# A minibinder against a Flavobacterium DUF5655 protein

The starting design is a helical minibinder of 74 residues that sits across strands, helices and loops of its target, a DUF5655 domain-containing protein from Flavobacterium.

Target sequence: MTRKEHWKNQLNNYTELIEKYKWKQEPMLELVKLFLTNGISELFFPSNSHAALGLSKFANYPLRTEHNMVFISYDQDEDIFKIYFYRGKKNDWLFKKETTVVEDKDINRIKYWLNLI

Starting design: MTNRELIFEFMRIYSGKTMDSDELARLFIAFMEKKGIKLSEEAKEEIFEIYRQAFEEGDDPVYQNKLVEVLESQ

Predicted starting complex, target first:
């Protein structure tokens, strides 16, 4: 499966949650669309972990979980994005940020984290 | 409500609450038991392994189907 196909699957996954299951996940769908147009989808592979969008330089286990990842979820009850920074070499979650809007500064921090290896 | 529908209800409630696989497994077990589903010790161990594998696999449909199978065997 190509990187582009992986990203198309993310669009389909969030669309299904919204349309079939009536989840309030439109903010995640819009974020995926943004990542398709702002270059993130050209740099990183997406994944899912319990409806969170995972980002990595690597497509597959074990490399993906051995290196830095970022996970983004939208808590639809709190109406807030949660961004988790995963440190794969230590197998721990270093930092969480909550924000109502994912801004360019957040995107730059995500790119920085994922490139640290 | 089907077992698959219960799994999706759990996911909706706990999406965005935690990324810890073991915590998710504990919460899943508690949720299902509150709904009246009795889980053997073997099923609980399998659910923990499914959630750990879910993080490694990175593909939600894969672990969701495994959870349906566990629940339907009970």

All structures and outcomes described here are computational predictions, untested by experiment.

The binder surrounds target H50 with F10, M11, L24, Y51, D60 and Y63. Its first helix lies against target L17, Y21 and W23, and in the following loop K17 forms salt bridges with target D75 and D77. Binder M19 and F55 share an aromatic patch made of target F71, Y84, Y86 and W93, while the end of the third helix meets target Y61 and R64.

## The polar contacts

Once G58D is introduced, the design becomes a weaker predicted binder. Binder G58 makes a backbone-to-backbone hydrogen bond with target N48, which aspartate gives up to lie against target S47 and R64. In this setting, the bond may depend on the flexibility of glycine. The starting design remains the parent sequence, the best so far and the basis for the next change.

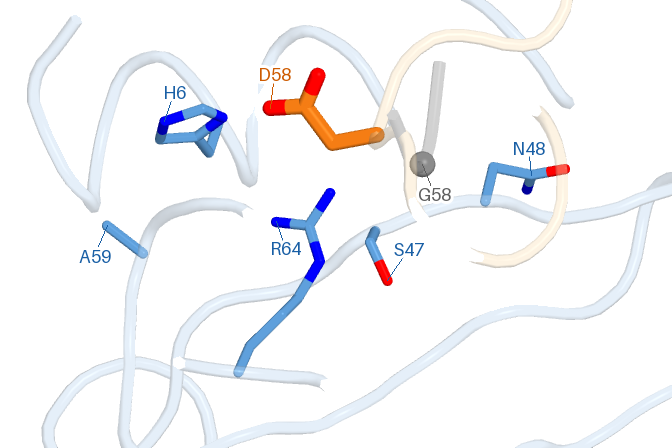
G58D near target S47, N48 and R64, with the old residue in gray, the new one in orange and target residues in blue. The close-ups each come from a single predicted structure, whose polar contacts are dashed; the text follows the consensus of the predictions, so the two can differ.

As a result of K17Y/E56F/D60L, predicted affinity decreases sharply, and the changes are dropped. They remove the charge that pairs with target D75 and D77, replace the glutamate beside target Y61, and eliminate the carboxylate that bonds to the target backbone at H50 and A51. Losing these polar anchors is a plausible cause, but the binder cannot be placed reliably and no single change can be blamed.

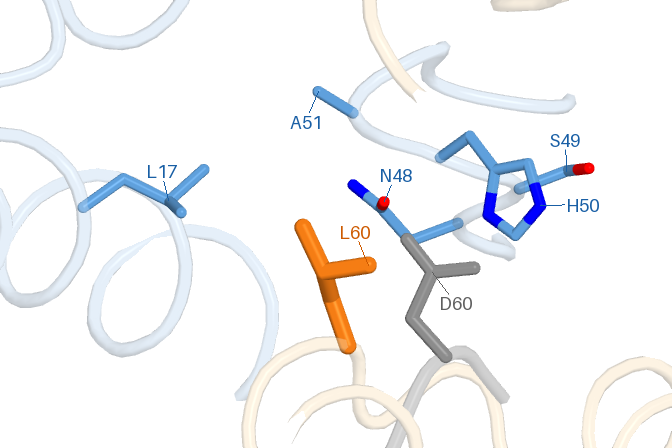
D60L, shown with target N48, S49, H50 and A51.

## The aromatic patch and its flanks

M19R in the binder likely gives a poorer partner than the parent sequence, which is kept. Methionine touches target A52, F71, Y84 and W93. Arginine retains Y84 and W93 and hydrogen bonds to target S49, but loses A52 and F71, while binder K17 fits less closely against target D75. The new bonds may not repay the cost of placing a charge on this surface.

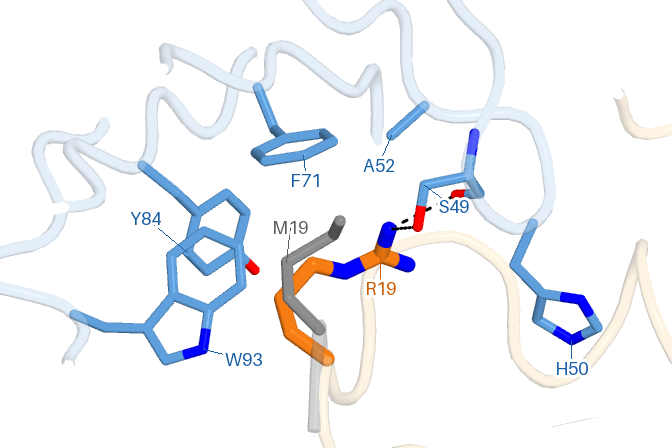
M19R among target S49, A52, F71, Y84 and W93.

For F55Y, the computed verdict is a loss, so phenylalanine stays. Its ring rests against target T65, F71, Y86 and W93. Tyrosine keeps only F71 of these, although its backbone bonds to target R64. The added hydroxyl probably suits this largely nonpolar site poorly.

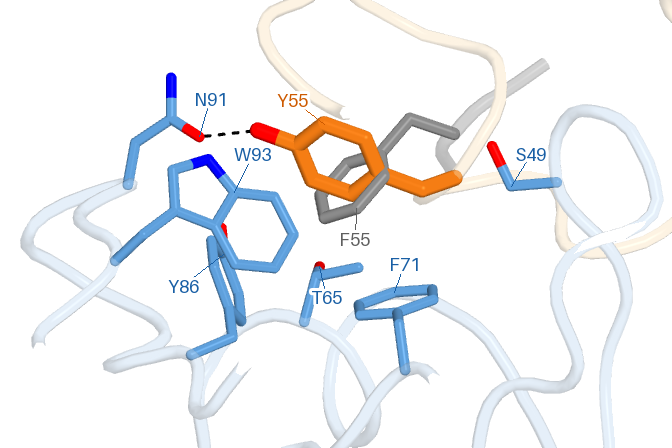
F55Y with target T65, F71, Y86 and W93.

The change modeled next is F8M, and it appears to enhance binding to the target. Phenylalanine contacts target L17 and Y21, whereas methionine contacts only Y21, so the contacts do not explain the gain. F8M enters the parent sequence.

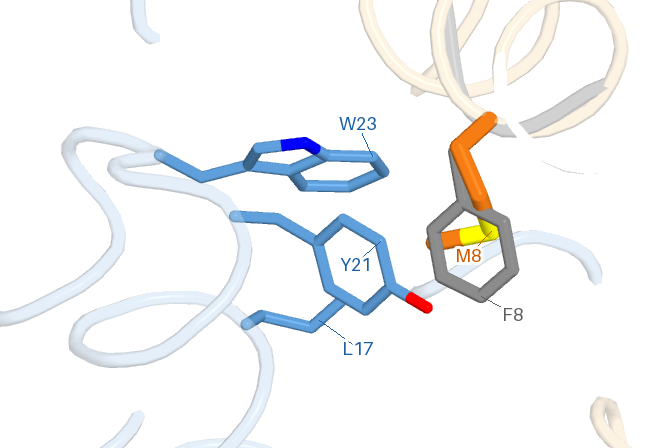
F8M beside target L17, Y21 and W23.

Once F55E is introduced, the binder is expected to bind more weakly, and the change is discarded. The ring's contacts with target T65, F71, Y86 and W93 all disappear. Glutamate gains a backbone hydrogen bond to target R64, but binder E57 loses its own. A carboxylate, which is costly to strip of water, seems a poor substitute for a hydrophobic group here.

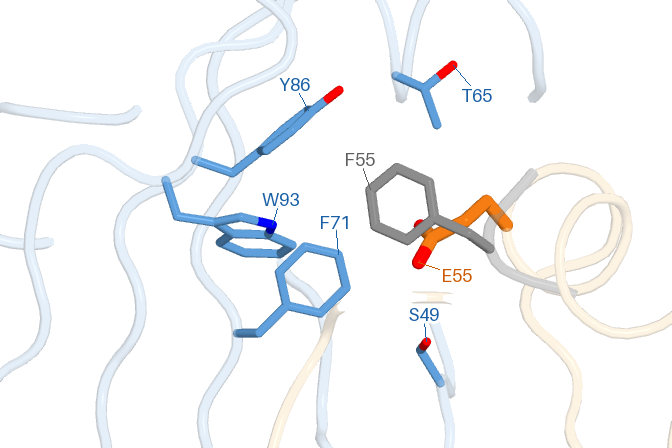
F55E and the target residues T65, F71, Y86 and W93.

As a result of E56L, modeled affinity increases. Leucine preserves the contact with target Y61 and the backbone bond to target R64, and also reaches target T65, suggesting that a nonpolar side chain suits this edge. Other contacts shift too: binder S21 replaces Y63 as a hydrogen-bond partner of target H50, and binder D60 fits less closely against that residue. Binder F55 trades target T65 for H50 and a backbone bond to S49. E56L is carried forward.

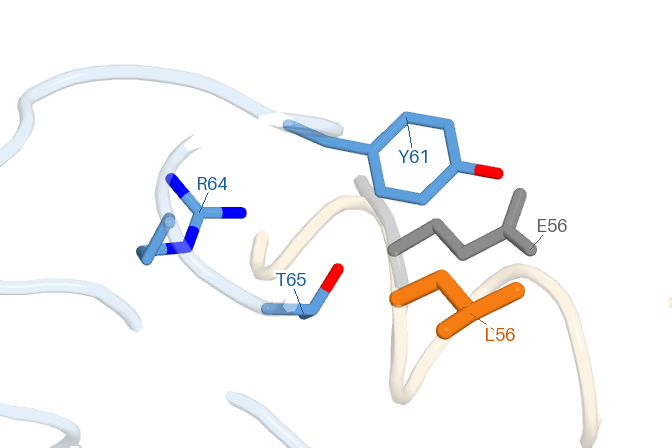
E56L next to target Y61, R64 and T65.

M19R in this updated binder likely gives a far poorer partner than the parent sequence. Arginine again bonds to target S49 and now retains F71, Y84 and W93, but lacks methionine's contacts with target H50 and A52. The backbone bonds from binder F55 to target S49 and from binder L56 to target R64 also vanish, hinting that the third helix is disturbed. Methionine stays.

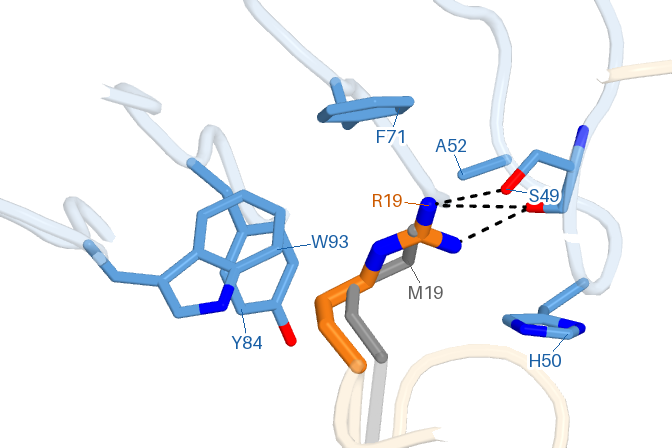
M19R with target S49, H50, A52, F71, Y84 and W93.

For F55E on the same parent sequence, the predicted verdict is a large loss, and the change is rejected. The backbone bond to target S49 survives, but the ring's contacts with target H50, F71, Y86 and W93 do not. Binder L56 moves from target Y61 to Y86, and binder S21 releases target H50. Exchanging hydrophobic surface for charge is again the likely cost.

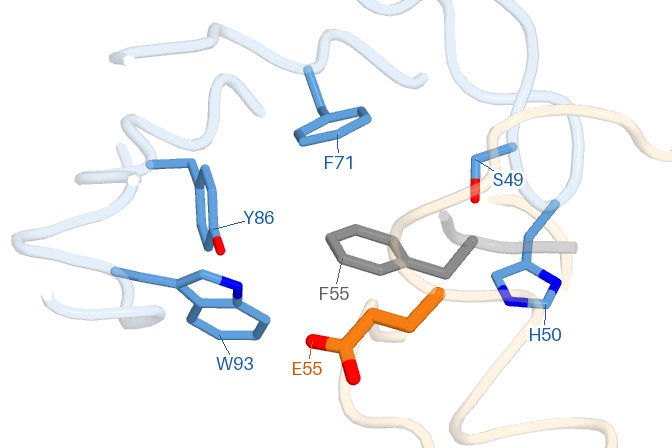
F55E amid target S49, H50, F71, Y86 and W93.

## Around target H50 and W23

What is modeled here is G16A/M19R/A54W, and it appears to enhance binding. Binder A16 keeps glycine's backbone bond to target K82 and adds contact with D75. Binder R19 gives up target H50, A52 and W93, stays against F71 and Y84, and hydrogen bonds to S49 and Y86. Binder W54 leans on target H50, which alanine only grazed.

Binder M11, S15 and Y51 also gain interactions with that histidine, while S21 loses its bond to it and F55 lets go of target S49 and F71. All three changes enter the parent sequence. Since M19R alone is unfavorable, its companions seem to accommodate or outweigh it.

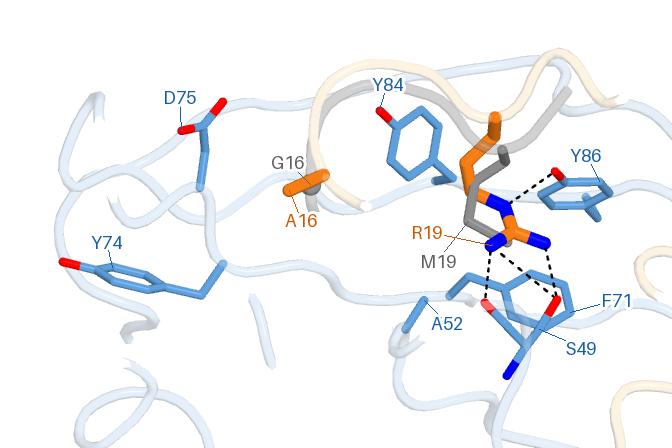
M19R and G16A with target S49, F71, D75, Y84 and Y86.

Once M8H is introduced, predicted binding is neither tighter nor weaker. Methionine now touches target Y21 and W23, and histidine keeps only Y21. New interactions of binder F10 and S15 with target H50 may compensate. The parent sequence is unchanged.

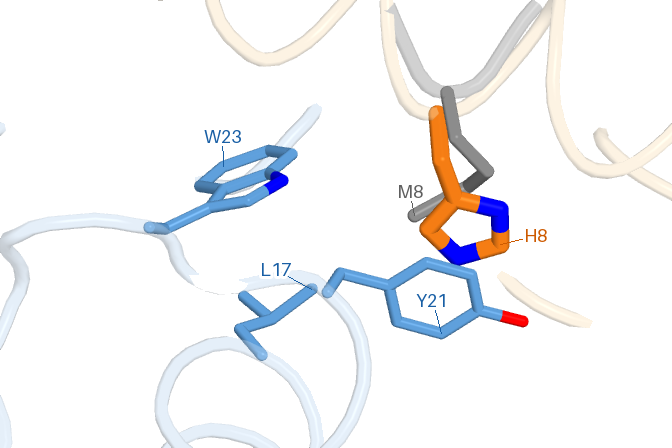
M8H near target L17, Y21 and W23.

With M8L, computed affinity holds. Leucine likewise keeps target Y21 and loses W23, with the same gains at binder F10 and S15. Position 8 seems to tolerate several medium-sized side chains, and methionine is retained.

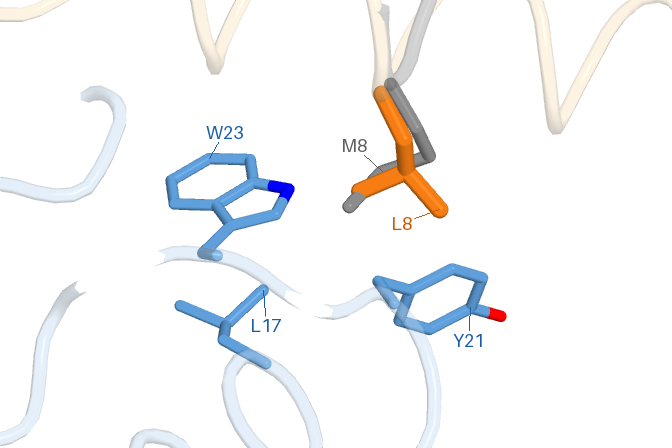
M8L alongside target L17, Y21 and W23.

W54A in the binder likely makes a poorer partner than the parent sequence, so tryptophan stays. Alanine scarcely reaches target H50. Binder S15 loses its contact with that histidine, Y51 its hydrogen bond to it, and R19 its bond to target Y86, although binder F55 regains target F71 and Y86. This reversal isolates a contribution from W54, whose broad ring may both cover the histidine and organize its neighbors.

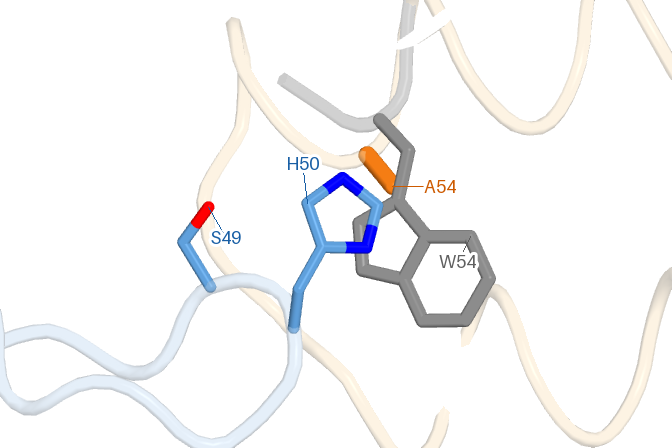
W54A beside target S49 and H50.

## From target R64 across to H50

For G58D on the current parent sequence, the computed verdict is neutral. Here the glycine backbone bonds to target R64 rather than N48. Aspartate replaces that bond with a salt bridge to R64, a hydrogen bond to target S49 and contact with target F71. The exchange appears even, perhaps because position 58 no longer has an N48 bond to forfeit. Glycine is kept.

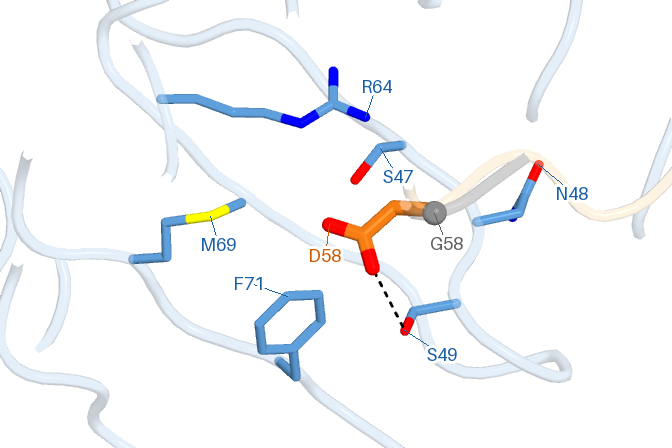
G58D with target N48, S49, R64 and F71.

The next design models M11L, which appears to impair binding and is not adopted. Methionine spans target W23 and H50, whereas leucine reaches only W23. Binder Y51 loses its hydrogen bond to target H50, F55 its contact there, and R19 its bond to target Y86. Gains by binder D60 at target N48 and S49 seem insufficient, suggesting that the longer, unbranched methionine fits this gap better.

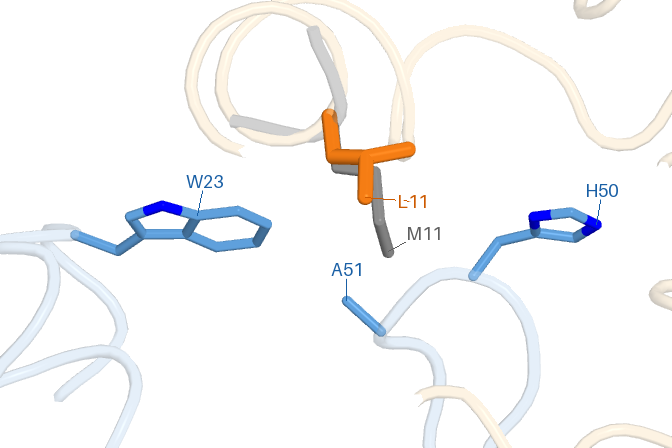
M11L near target W23, H50 and A51.

Once I13L/F55L/E57D is introduced, the binder is predicted to be neither tighter nor weaker. Position 13 goes from brushing target D77 to having no lasting contact. Binder L55 keeps target H50 and adds a backbone bond to S49, while binder D57 preserves glutamate's contacts and adds a salt bridge to target R64. Possibly offsetting this, binder R19 and G58 lose their bonds to target Y86 and R64, respectively, and binder L56 trades target Y61 for T65 and Y86. The parent sequence stands.

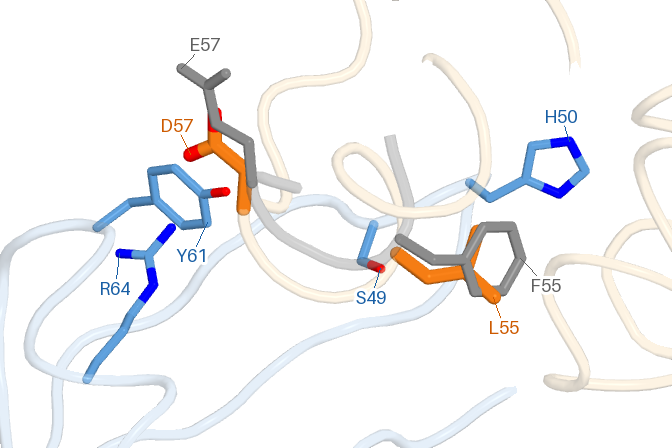
E57D and F55L with target S49, H50, Y61 and R64.

With F55L alone, expected affinity holds, and the change is not taken up. Leucine maintains the contact with target H50 and gains the backbone bond to target S49, while binder R19 loses its bond to target Y86. Because F55 no longer lies on the aromatic patch in this parent sequence, a smaller hydrophobic residue may suffice.

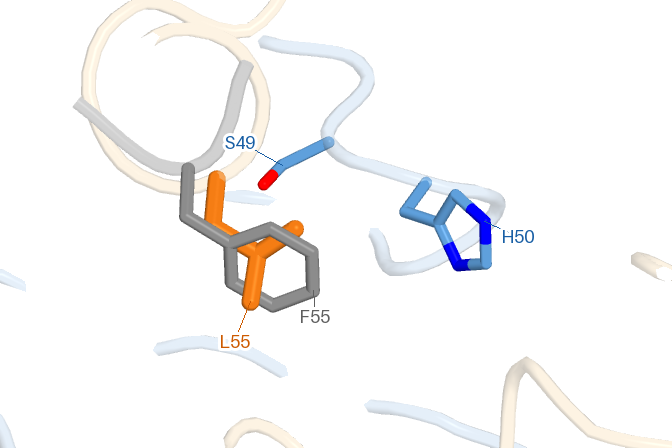
F55L next to target S49 and H50.

## The whole interface

The best design overall carries F8M/G16A/M19R/A54W/E56L. It is predicted to bind far better than the starting design, and its interface is modeled with confidence.

Final design: MTNRELIMEFMRIYSAKTRDSDELARLFIAFMEKKGIKLSEEAKEEIFEIYRQWFLEGDDPVYQNKLVEVLESQ

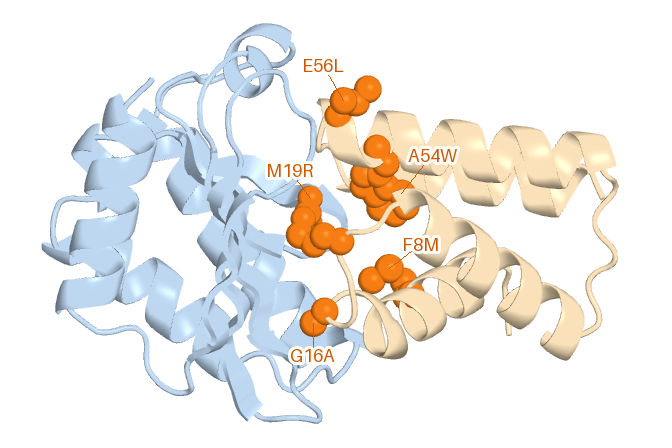
The final complex, with the target in pale blue, the binder in pale orange and side chains that differ from the start as orange spheres.

The predictions favor a binder that encloses target H50, with a large aromatic residue at position 54 and a methionine at 11 that also reaches target W23. They prefer leucine to glutamate at binder position 56, beside target Y61. At binder position 8, beside target Y21, methionine is preferred to phenylalanine, and histidine or leucine serves about as well as methionine. The polar anchors, binder K17 at target D75 and D77 and binder D60 at the target H50 and A51 backbone, persist in the final design, although neither is changed on its own.

The predictions disfavor alanine at binder position 54 in the final setting, leucine at 11, and glutamate or tyrosine at 55 where that residue meets the aromatic patch. Arginine at 19 succeeds only in the company of other changes, and aspartate at 58 is at best neutral. On this target, modeled binding generally favors preserving close nonpolar contact over trading it for extra hydrogen bonds.